The target, xanthine phosphoribosyltransferase from a Methylocystaceae bacterium: MKYEMISWARFHQDCRLLAEKLNSLGSFSTLIAVTRGGLAPAAILARELDIRIVETIGIKSYEQETQRGAASVIKGLSGAIATRPVEEILVIDDLADTGTTAQALRRILPGATFVAPYVKPQGACFIDHFIAQFPQDVWIYFPWDTDQDSLYRAPLARKEGAGV

The starting binder, a nanobody: QVQLQESGGGLVQPGGSLRLSCAASGDTSNIYSVGWYRQAPGHQRELVAVKYSNGLTEYTESVKGRFTISRDNARKMVYLQMNSLKPEDTAVYYCNAVVVTTSGGYYDYTFYWGQGTQVTVSS

The site combines a stretch of the target from about R68 to T83, which includes a strand and the loop after it, with a helix bearing A104, R107 and I108, followed by P110. The nanobody's CDR3 lies along the first stretch, while all three CDRs and part of the framework meet the helix. Numbering is sequential along each chain and follows no antibody scheme.

All structures and binding effects here are computed, not measured. Each mutant is made from, and compared with, the best design so far, called the reference.

Does the S33R mutant bind the target more tightly or more loosely than the reference? Far more loosely, by prediction. The binder's S33, in CDR1, hydrogen-bonds to target R107. With arginine there, no reliable complex emerges, plausibly because a long, positive side chain crowds and repels the target's own arginine.

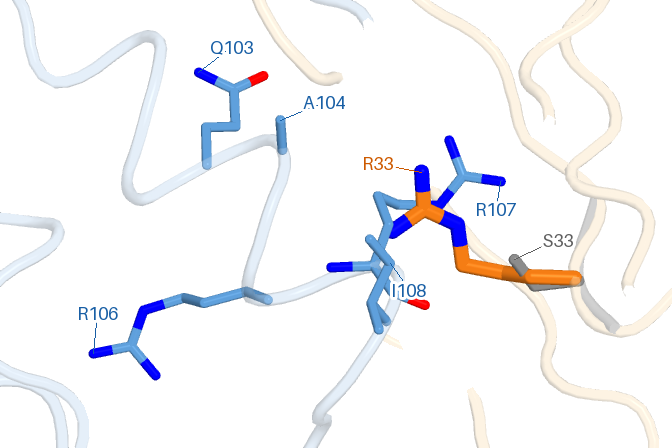
S33R overlaid on the reference pose near target R107 and I108, with the old side chain gray, the new one orange and target residues blue. Here and below, any dashes link polar atoms that lie close in one sampled model; the text counts only contacts that most of the models share.

How should F111T be ranked against the reference? Far below it in predicted binding. In CDR3, F111 rests against A104, R107 and I108 of the target helix. The mutant cannot be placed with confidence, and threonine is probably too small and polar to cover that surface.

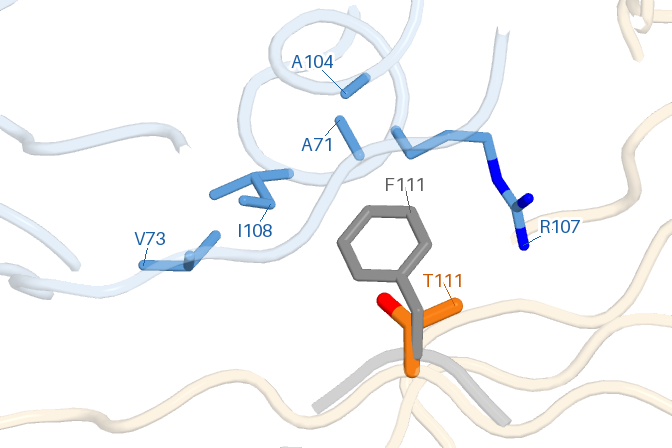
F111T superimposed on the reference pose, beside target A104, R107 and I108.

Does Y107N make the binder stickier? No, it is predicted to be about equally sticky, and the reference stays. The CDR3 tyrosine touches target G79, A82 and T83. Asparagine gives up those contacts but keeps the main-chain hydrogen bond with target L77, suggesting that the backbone matters more here than the ring.

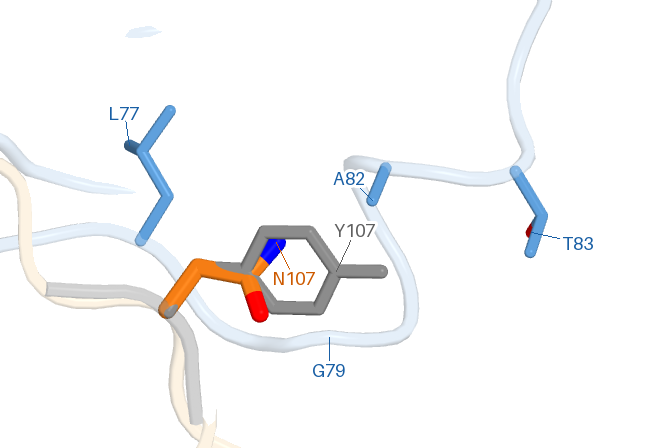
Y107N with target L77, G79, A82 and T83.

Following Y106N, how does the binder compare with the reference? It is expected to bind far worse. Y106, also in CDR3, lies across the target loop at G76, L77 and S78. The mutant has no dependable pose, perhaps because a short amide cannot replace a broad ring against that loop.

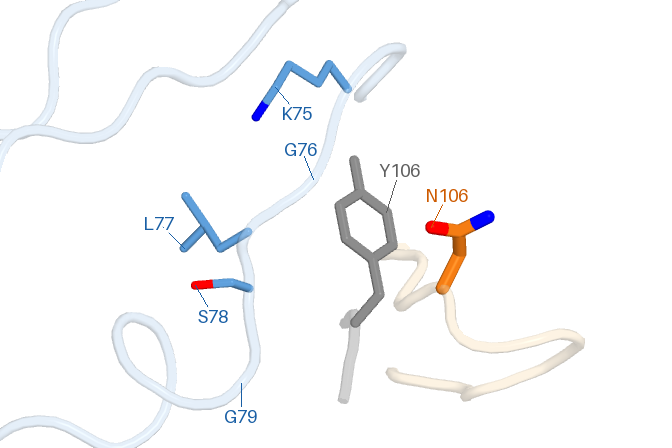
Y106N laid onto the reference pose along target K75 to G79.

Is Y106D harmful or helpful to the complex? Very harmful, as modelled. Again the ring that covers target G76 to S78 is removed, and no convincing arrangement is found. Aspartate offers little packing surface, and its charge would be costly to withdraw from water.

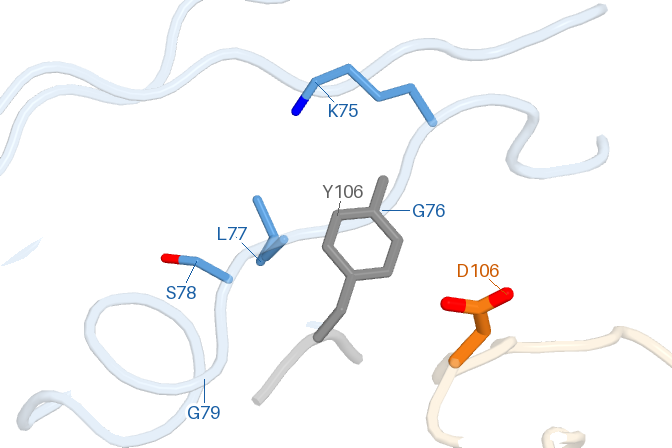
Y106D overlaid on the reference pose beside target G76, L77 and S78.

Is binding tighter or looser with G35R? Much looser, according to the prediction. G35 in CDR1 only grazes target R107, and the arginine mutant yields no trustworthy complex. A faint contact need not mean spare room, and the likely trouble is added bulk and positive charge beside R107.

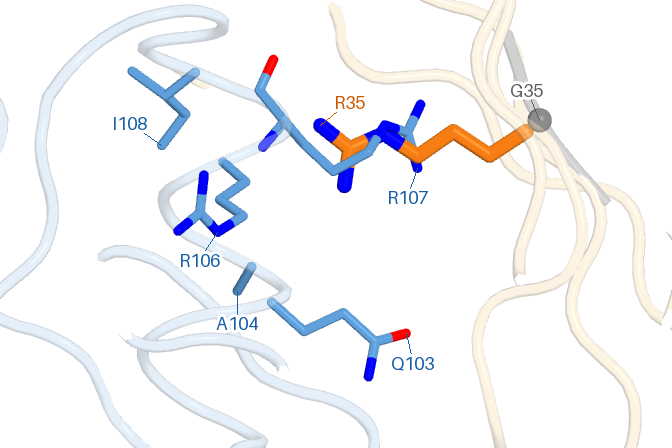
G35R placed on the reference pose near target Q103, A104 and R107.

Where does F111N rank against the reference? Far below it in computed binding. Its position on the target is uncertain, so new contacts cannot be read. Like threonine, asparagine presumably fails to replace the phenyl ring against target A104, R107 and I108.

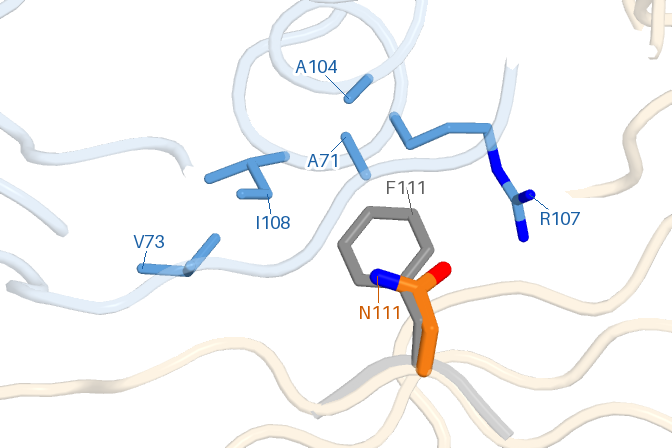
F111N superimposed on the reference pose, facing target A104, R107 and I108.

Does Y52W make the binder stickier? Yes, it is predicted to be stickier, and this mutant becomes the reference. In CDR2, Y52 leans on target R107 and P110 and hydrogen-bonds to the backbone of R106. Tryptophan keeps both packing partners and bonds to the backbone of target R107 instead. Its larger ring may cover the proline and arginine more fully, though the shifted bond could also contribute.

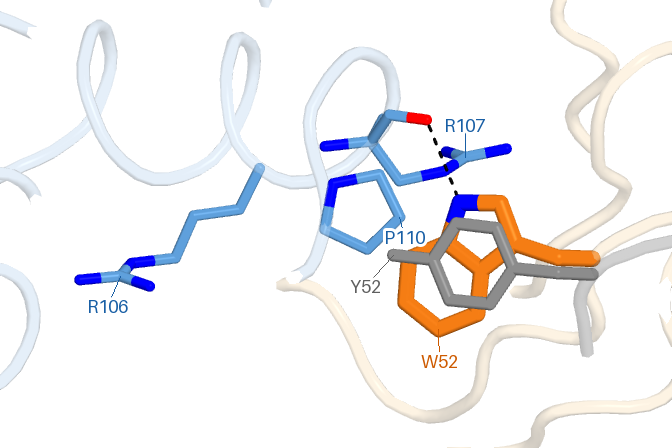
Y52W with target R106, R107 and P110.

After Y106H, how does binding compare with the new reference? It is predicted to be worse. Here the binder's Y106 contacts target G76 and L77 and hydrogen-bonds to the G76 backbone. Histidine retains only the L77 contact, and framework Q44 also parts from target G69. A smaller, more polar ring seems only a partial substitute.

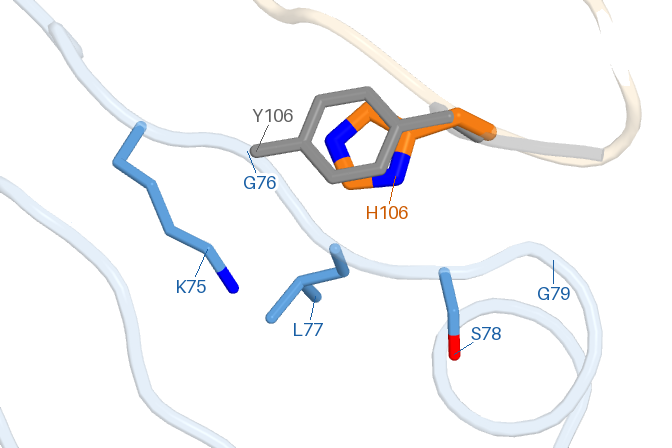
Y106H alongside target K75 to G79.

Does F111L harm or help the complex? It is predicted to harm it greatly. The reference's F111 sits against target A104 and R107, whereas the leucine mutant cannot be positioned reliably. Since leucine is also hydrophobic, the size or flat shape of the ring appears to matter.

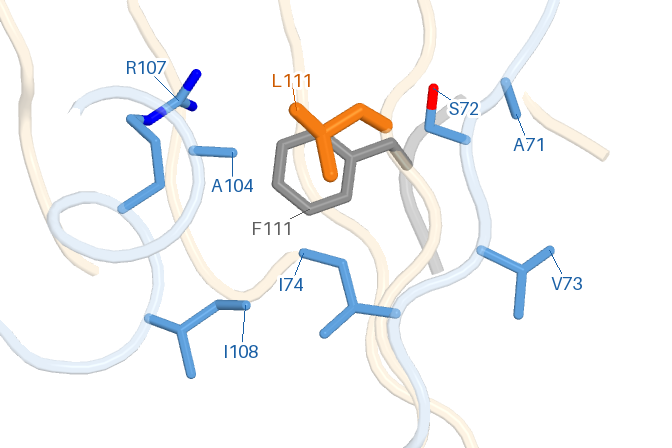
F111L among target A71, V73, A104, R107 and I108.

Does the D108Y mutant hold the target more tightly or more loosely? More tightly, by prediction, so D108Y joins Y52W in the reference. D108 in CDR3 hardly reaches target G76, while tyrosine lies along V73, I74, K75 and G76. Nearby, binder Y109 gains a main-chain hydrogen bond with target V73, and binder F111 and L56 reach target A71 and P110, respectively. Framework Q39 and Q44 lose contacts with target E65, R68 and G69, but a closer fit along the strand apparently outweighs that.

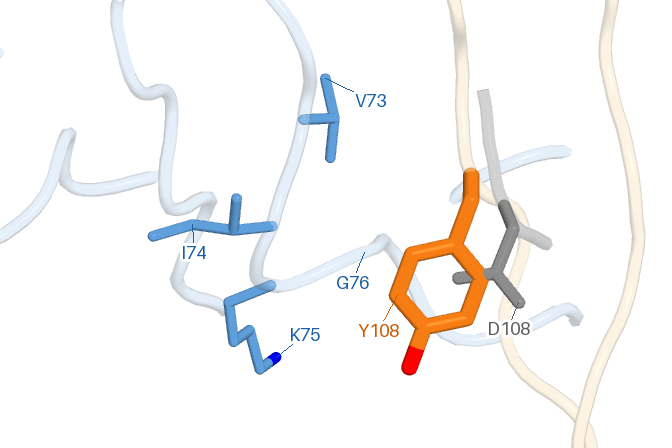
D108Y with target V73, I74, K75 and G76.

How should Y107S be ranked? Level with the reference in predicted binding, and it is not carried forward. Serine loses the tyrosine's contacts with target G79 and A82, yet the backbone bond to target L77 survives. As with asparagine, the ring looks dispensable.

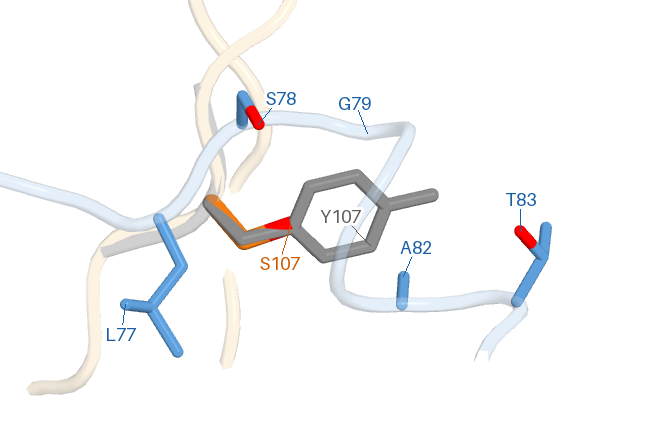
Y107S beside target L77, G79 and A82.

Is the binder stickier with Y106A? No, it is modelled as less sticky. Tyrosine spans target G76, L77 and S78, whereas alanine reaches only G76, which again suggests that coverage of this loop matters. The drop is milder than with asparagine or aspartate, but those mutations were made in an earlier reference, so the side chains alone may not explain the difference.

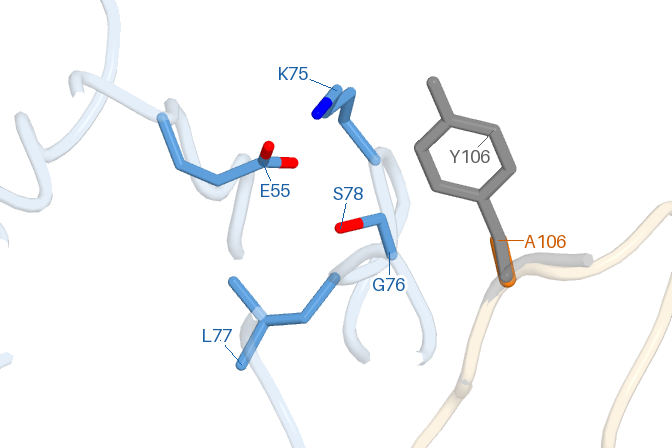
Y106A near target G76, L77 and S78.

Following S33Y, how does the binder fare against the reference? Its predicted binding is worse. Tyrosine presses against target R107 in place of serine's hydrogen bond. Binder N96 also loses its hydrogen bond to that arginine, V98 loses touch with it, and L56 leaves target P110. Even uncharged bulk seems to disturb the arrangement around R107.

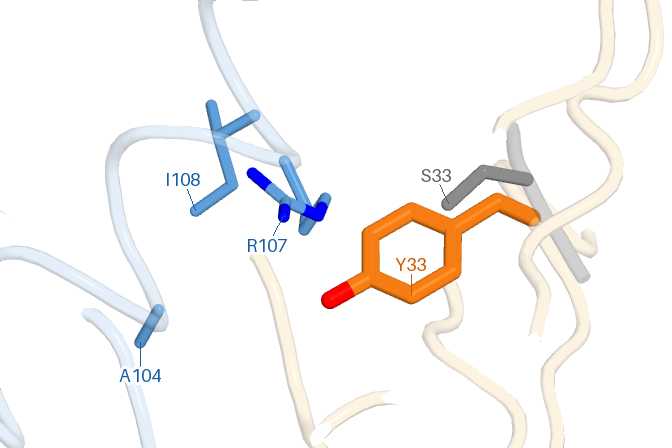
S33Y with target A104, R107 and I108.

Is Y109M harmful or helpful? Very harmful, in the prediction. Y109 in CDR3 pairs its backbone with target V73 and packs against both V73 and I108, bridging strand and helix. No credible pose emerges with methionine. It could in principle make the same backbone bond, so the missing ring is the likelier cause.

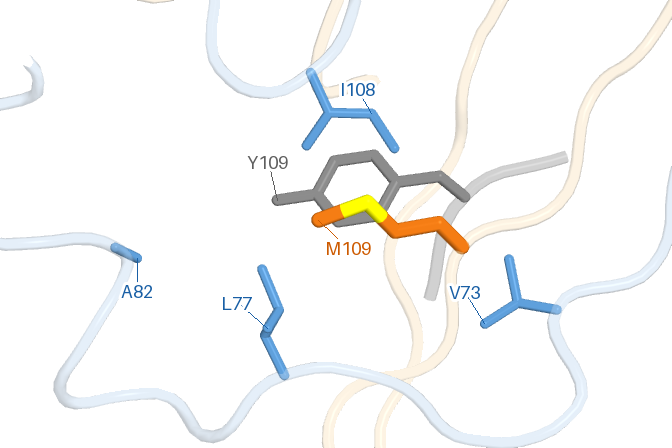
Y109M overlaid on the reference pose among target V73, L77, A82 and I108.

Does F111E tighten or loosen binding? It is predicted to loosen it greatly. The binder's F111 contacts target A71, A104, R107 and I108. Glutamate still touches A71, adds hydrogen bonds to its backbone and forms a salt bridge with R107, but the packing on the helix is gone. Although binder Y37 gains contact with R107, binder S33 and N96 lose their hydrogen bonds to it and V50 loses its packing. The salt bridge apparently cannot repay what it displaces.

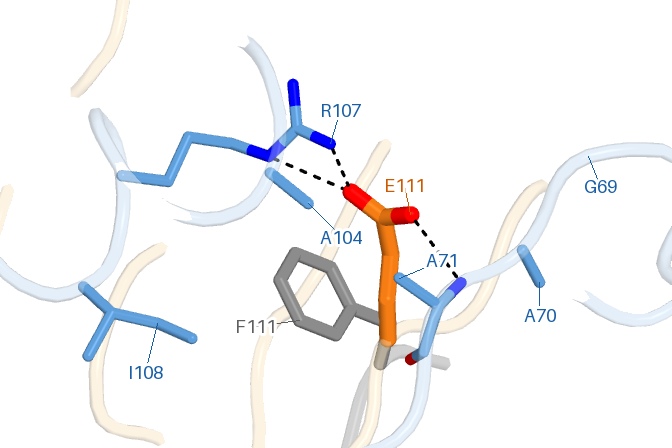
F111E with target A71, A104, R107 and I108.

The best design overall carries Y52W+D108Y. It is predicted to bind far better than the starting nanobody, with moderate confidence in the modelled interface.

Its sequence: QVQLQESGGGLVQPGGSLRLSCAASGDTSNIYSVGWYRQAPGHQRELVAVKWSNGLTEYTESVKGRFTISRDNARKMVYLQMNSLKPEDTAVYYCNAVVVTTSGGYYYYTFYWGQGTQVTVSS

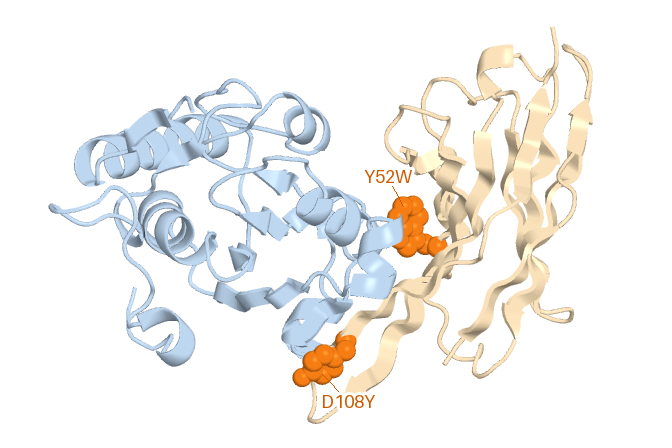
The whole final complex, with the target pale blue, the binder pale orange and the side chains of Y52W+D108Y as orange spheres.

Against this target, the predictions favor a binder that surrounds target R107 with hydrogen bonds from S33, Y37 and N96, and with packing from V50, W52, V98 and F111. They favor keeping binder positions 33 and 35 small, tryptophan over tyrosine at 52, and phenylalanine at 111. Along the target's strand and loop, they favor backbone pairing through CDR3 with tyrosines at 106, 108 and 109, while binder position 107 tolerates small polar residues that preserve its backbone bond. The changes to avoid, by these predictions, are bulk or positive charge at 33 and 35, smaller or non-aromatic replacements at 106, 109 and 111, and trading the ring at 111 for a salt bridge.